Target, 8-oxo-dGTP diphosphatase from Bacteroidota: MIKVTCAVIIKNGLILAVQRNATQSNPLKWEFPGGKIENGESETDCLLREIQEELEIKVKLDQRLTPVQCNYERNPIELIPYLVTHLSGAIQLQEHIDFKWLLPEELESMDWADADLPVVQEVLNLTSENLIERRV

Starting design, a 94-residue minibinder: NDDDEAARAAFREFKRAFRRAAREARRRIGRGEDSYEVGKEFREQALALSLELRKALPDNPEGRRIQRLMQREWRRAMRKLRRVRLRVERRRAQ

Modelled complex:
């Protein structure tokens, strides 16, 4: 089974989504940035490497989210999401065609890749609870 | 076959136009234009070229091979743009 990490990147309450380019499978779908874990690489080393390679930003790892098992391009994969906080750097896209910093209520409006949908739902649940707490 | 040959011809035209756009973007960054805006304009041009090529790709192994070549062209262009951007940033920081 191929293991893939992805990053739910938070900056000032906003959530980063990135758009797949026209050269990739599932072109123009929106996703959380990440990539395949390489041999001998930990989940967290992979996540930080991919974020640097794809976006040129620094982040802090906050929380491992619930892994998603799905089929992607004829192969079973395990998508391992992490909640992370943006620390520094302006986004410099290396792989993706576009990016957006989304309010939680904007998440469901995006045309997400199928594999990312369970992660979107978990993030919505987390932000909904946080919003309730902030109001109190 | 004829669909494969049409796809290969479309890819050759894509590659010429794509590389031309990438060279122009590098030249603009190199002479001091804003790298964020130039990069955005390049990505818009690259998107249009890529979508046009995809229309010509058959749903077969050759079409998939050309899609992989498109990805390689994208990665090559972005690496070269990054190098120019970093070079310009270094000069400005000195």
């Amino acid at each position: 089974m191929i293991k893939v990490t992805c990053a739910v990147i938070i900056k000032n309450g906003l959530i980063l989504a990135v758009q797949r380019n026209a050269t990739q499978s599932n072109p123009l779908k929106w996703e959380f940035p990440g990539g395949k874990i390489e041999n001998g690489e930990s989940e967290t080393d992979c996540l930080l490497r991919e974020i640097q390679e794809e976006l040129e930003i620094k982040v802090k790892l906050d929380q491992r989210l619930t892994p998603v098992q799905c089929n992607y391009e004829r192969n079973p994969i395990e998508l391992i999401p992490y909640l992370v906080t943006h620390l520094s750097g302006a986004i410099q896209l290396q792989e993706h065609i576009d990016f957006k910093w989304l309010l939680p209520e904007e998440l469901e409006s995006m045309d997400w890749a199928d594999a990312d949908l369970p992660v979107v739902q978990e993030v919505l649940n987390l932000t909904s609870e946080n919003l309730i707490e902030r109001r109190v | 076959n004829d669909d494969d040959e049409a796809a290969r011809a479309a890819f050759r035209e894509f590659k010429r136009a794509f590389r031309r756009a990438a060279r122009e973007a590098r030249r603009r960054i190199g002479r001091g234009e804003d790298s964020y805006e130039v990069g955005k304009e390049f990505r818009e041009q690259a998107l249009a070229l890529s979508l046009e090529l995809r229309k010509a790709l058959p749903d077969n192994p050759e079409g998939r091979r050309i899609q992989r070549l498109m990805q390689r062209e994208w990665r090559r262009a972005m690496r070269k743009l990054r190098r120019v951007r970093l070079r310009v940033e270094r000069r400005r920081a000195q």

The site comprised the target's Asn21–Leu28 and Gln92–Ile97 stretches, mostly loop, together with its Glu56. The binder faced it with helix 2 (Arg43, Leu47, Leu51, Arg54) and helix 3 (Gln67, Met70, Gln71, Trp74, Arg75, Met78, Arg82, Arg85). All structures and shifts in binding were computed, and none was checked by experiment. Each mutant was built on and compared with the baseline, the best design up to that point.

R43V was predicted to be very harmful. Arg43 had lain against target Leu93 and Ile97 and hydrogen-bonded to the Ile97 backbone. The mutant could not be placed reliably, perhaps because valine has neither that reach nor a side-chain donor.

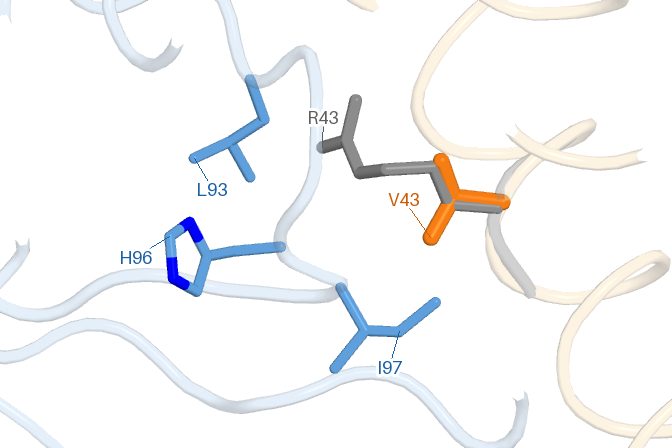
R43V overlaid on the baseline pose near target Leu93, His96 and Ile97, with the old side chain gray, the new one orange and target residues blue. These views use one predicted model apiece and draw its polar contacts as dashes; some don't hold up in repeat predictions, and the text doesn't count them.

M70F+R85Q was computed to be strongly unfavorable. Phe70 added target Asn21 to methionine's contact with Thr23, but binder Gln71 and Trp74 lost their packing on Thr23. Neutral Gln85 gave up the salt bridge to target Glu56 and only grazed Gln92. Crowding or lost charge could have been responsible.

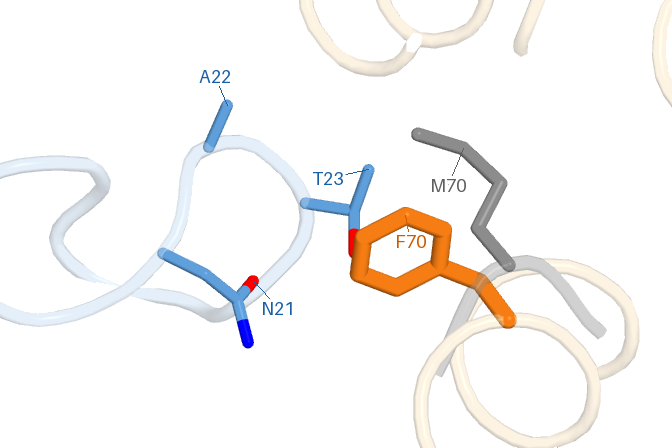
M70F beside target Asn21, Ala22 and Thr23.

R75I+R82D was far inferior by the score and yielded no dependable model of the complex. Arg75 and Arg82 had formed salt bridges with target Glu95 and Glu56, respectively. Isoleucine cannot pair with a carboxylate, and aspartate would likely repel one.

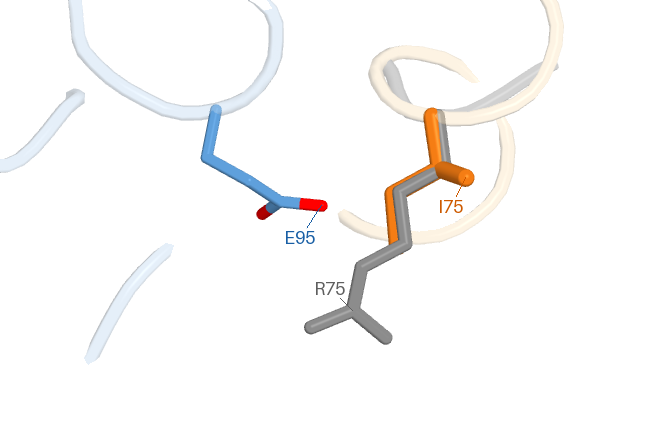
R75I overlaid on the baseline pose near target Glu95.

The R43F+Q71I mutant was predicted to be highly harmful, and its placement was uncertain. Phenylalanine could not supply Arg43's hydrogen bond to the target backbone, while isoleucine put a branched side chain where Gln71 had rested on target Thr23.

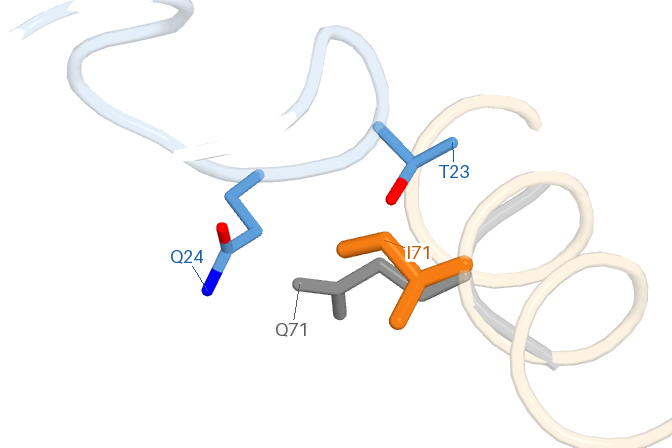
Q71I overlaid on the baseline pose near target Thr23 and Gln24.

R75Y was computed to be unfavorable. Tyrosine packed against target Glu95 and hydrogen-bonded to it, replacing the salt bridge. Binder Trp74 gained contact with Glu95 but left Thr23, and binder Tyr36 reached target Phe99. The added contacts apparently did not make up for the lost ones.

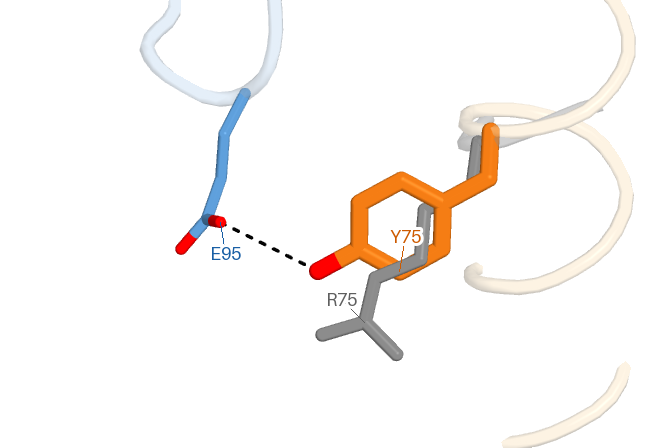
R75Y beside target Glu95.

By the score, L47Q+R54F was greatly inferior. Gln47 retained leucine's contact with target Ile97 and added Leu28. Phe54 merely brushed target Ala22, whereas arginine had bonded to its backbone and packed against it and Pro27. Binder Trp74 also lost Thr23, although Gln71 gained a bond to that residue's backbone. Losing Arg54 was a plausible but unisolated cause.

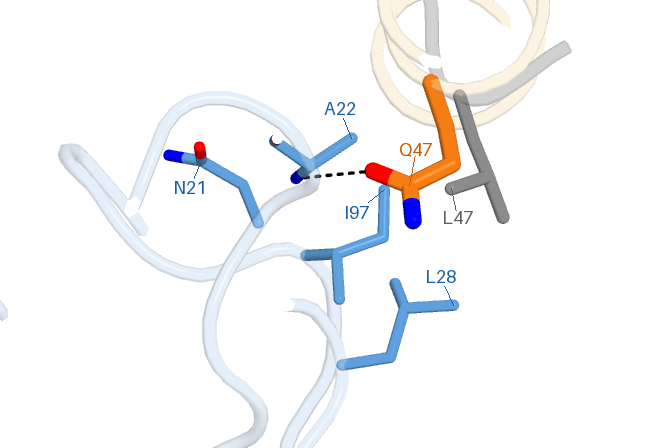
L47Q among target Asn21, Ala22, Leu28 and Ile97.

Y36T+S50A was predicted to be helpful and became the baseline. Both positions lay in helix 2: Tyr36 had made no stable contact and Thr36 only skimmed target Gln92, while Ala50, like serine, lightly touched target Ala22. Binder Arg54 gained a hydrogen bond to the target's Gln24 backbone. Alanine, small and helix-favoring, may have let helix 2 settle against this loop.

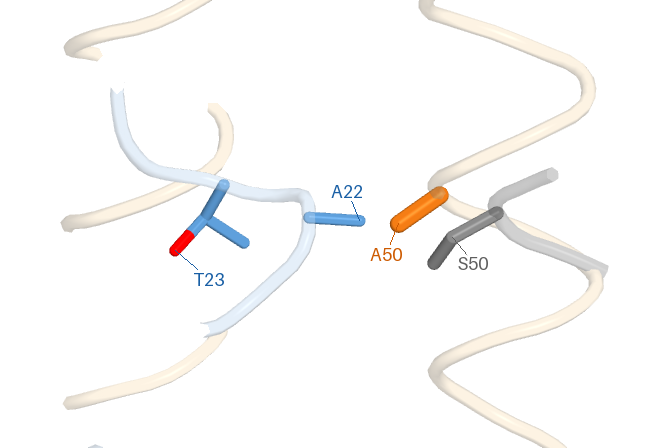
S50A beside target Ala22 and Thr23.

W74F was computed to be very unfavorable. Tryptophan had spanned target Asn21, Thr23 and Ile97; phenylalanine kept Asn21 and Thr23 but exchanged Ile97 for Glu95. Although binder Ala50 and Gln67 gained contacts, the smaller ring seemed a poor substitute for the indole between the two target stretches.

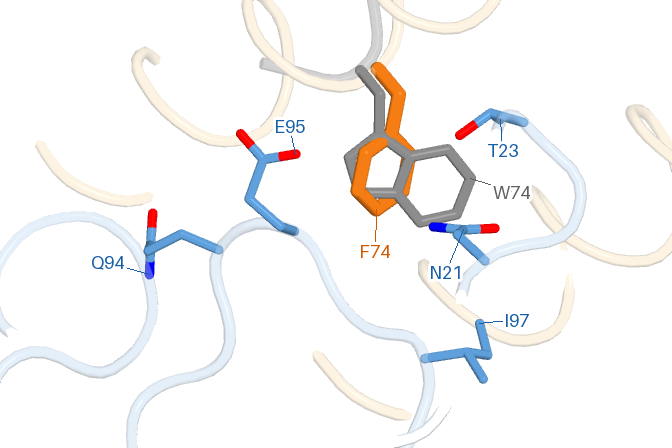
W74F among target Asn21, Thr23, Gln94, Glu95 and Ile97.

W74S was far inferior by the score. Serine hardly reached target Asn21 and Thr23 and lost Ile97 altogether, presumably leaving tryptophan's space unfilled.

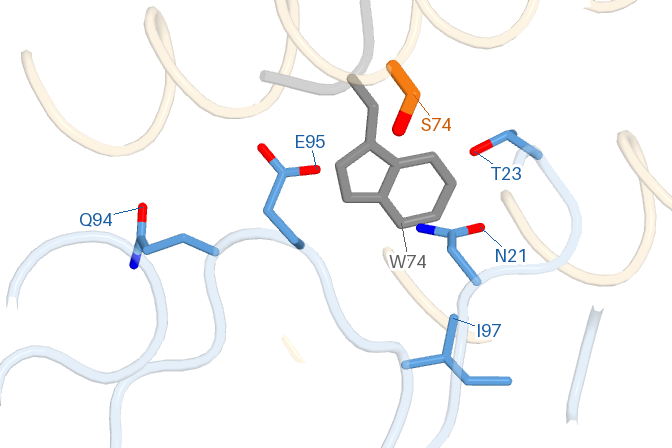
W74S among target Asn21, Thr23, Gln94, Glu95 and Ile97.

L47T was computed to be favorable and joined Y36T+S50A in the baseline. Leucine had packed against target Ala22 and Ile97, whereas threonine only grazed these and Leu28. Its neighbors gained instead: binder Ala50 packed on Ala22, Leu51 on Leu28, and Gln67 bonded to the target's Thr23 backbone. The shorter side chain may have allowed a closer fit.

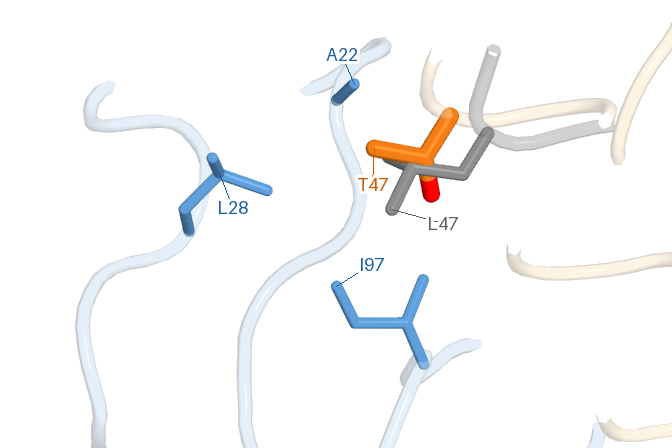
L47T among target Ala22, Leu28 and Ile97.

For R43H+T47I, the predicted effect was severely harmful, with no trustworthy binding arrangement. Histidine was probably too short to reproduce Arg43's bond to the target's Ile97 backbone, and isoleucine restored bulk at position 47. Their contributions could not be separated.

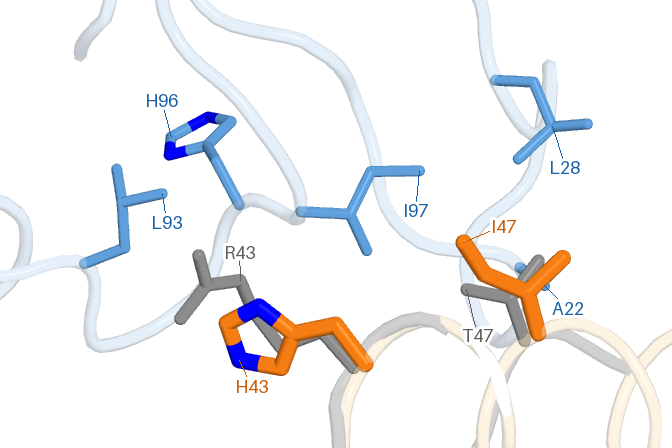
R43H+T47I overlaid on the baseline pose near target Ala22, Leu28, Leu93, His96 and Ile97.

W74L+R85S was computed to be highly unfavorable, and its position on the target was unresolved. The changes removed both the indole that had covered target Asn21, Thr23 and Ile97 and the charge that had paired with target Glu56.

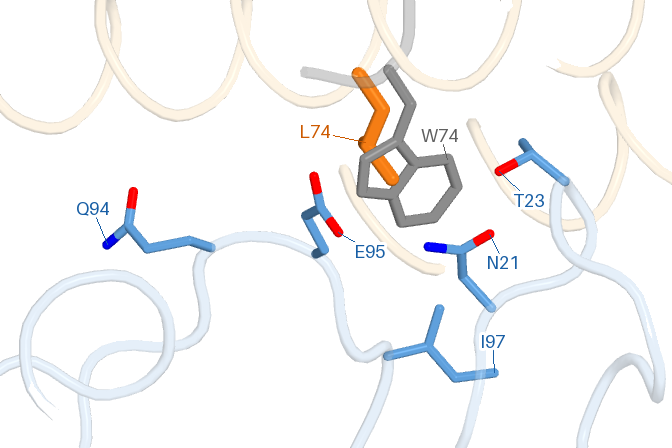
W74L among target Asn21, Thr23, Gln94, Glu95 and Ile97.

The reversion T36Y was predicted to be harmless, with no clear benefit, and Thr36 was retained. Tyrosine packed against target Phe99, where threonine had no persistent contact. This indifference suggested that S50A had supplied the earlier gain, although it was never tried alone.

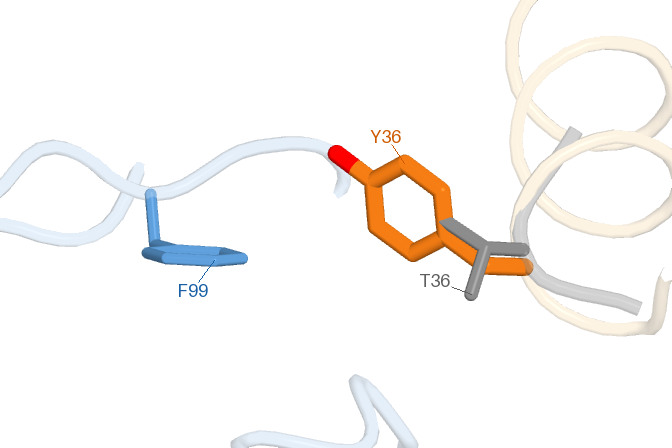
T36Y beside target Phe99.

M70Y was inferior by the score. Tyrosine packed on target Thr23 just as methionine had, so the contacts offered no explanation. A flexible side chain may suit this spot better than a rigid ring.

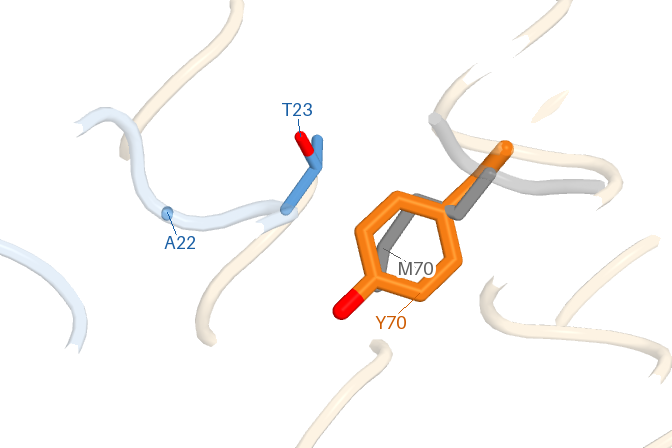
M70Y beside target Ala22 and Thr23.

R75K+R85P was predicted to be very harmful. Lys75 preserved the salt bridge to target Glu95, and binder Trp74 and Arg82 gained hydrogen bonds. Pro85, however, lost arginine's hold on target Glu56 and Gln92. Since proline also disrupts helices, it was the likelier cause.

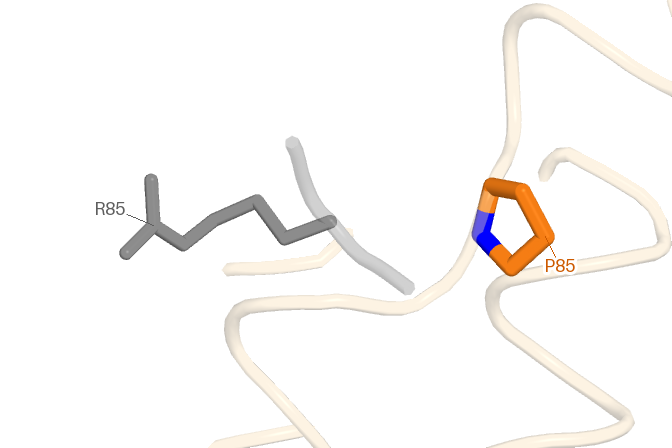
R85P with the baseline binder overlaid on the mutant's pose, and no target residue near enough to draw.

Q71V was computed to be about neutral and was not carried forward. Valine still packed on target Thr23 but lacked glutamine's hydrogen bond to its backbone, suggesting that this bond was dispensable.

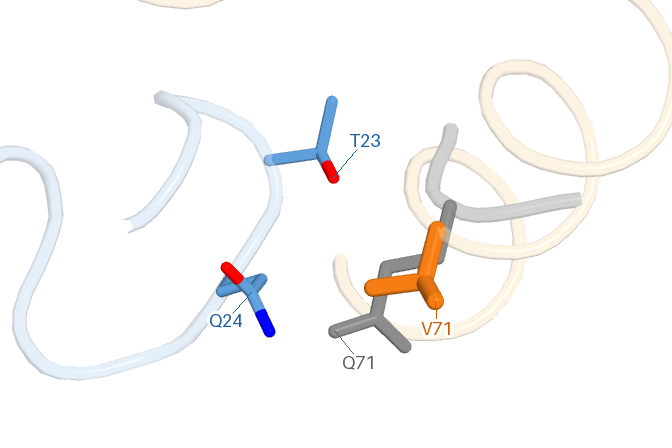
Q71V beside target Thr23 and Gln24.

The score placed R54Q+Q67F far below the baseline. Gln54 kept arginine's bond to the target's Ala22 backbone but lost the Gln24 bond and the Pro27 contact. Phe67 packed on target Thr23 instead of bonding to its backbone, and binder Ala50 no longer packed on Ala22. Together, the changes probably loosened the grip on this loop.

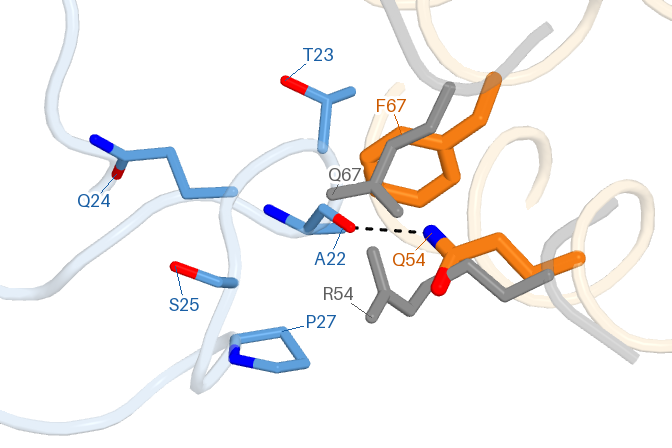
R54Q+Q67F among target Ala22, Thr23, Gln24, Ser25 and Pro27.

The best design overall, Y36T+L47T+S50A, was far superior to the starting design by the score and had a confidently modelled interface: NDDDEAARAAFREFKRAFRRAAREARRRIGRGEDSTEVGKEFREQATALALELRKALPDNPEGRRIQRLMQREWRRAMRKLRRVRLRVERRRAQ

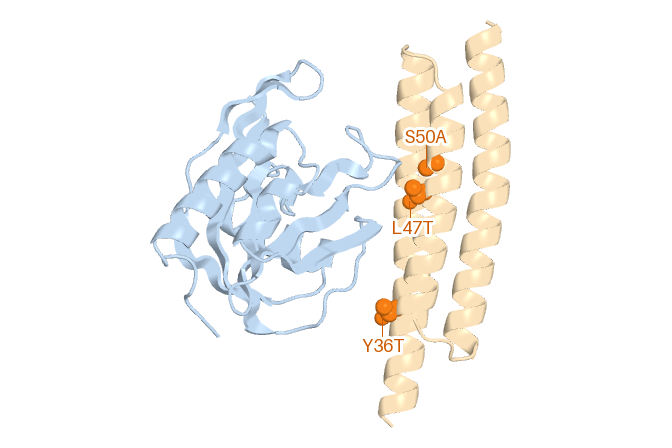
The final complex, with the target pale blue, the binder pale orange and side chains that differ from the start shown as orange spheres.

The predictions favored a binder that bridged the target's two stretches with Trp74 and used long hydrogen-bond donors to reach its backbone: Arg43 for Ile97, and Arg54 and Gln67 for the Ala22–Gln24 loop. They also favored positive charge along helix 3, with Arg75 facing target Glu95, and Arg82 and Arg85 facing Glu56. The evidence for binder positions 54, 67, 82 and 85 came only from paired changes.

Near target Ala22, the smaller Thr47 and Ala50 were preferred, and methionine suited position 70 against target Thr23. Position 36 tolerated threonine or tyrosine, and position 71 glutamine or valine; binder Leu51 and Met78 contributed packing but were never varied. The predictions argued against shrinking Trp74, replacing the interface arginines, placing an aromatic ring at position 70, or introducing an acidic residue or proline opposite target Glu56.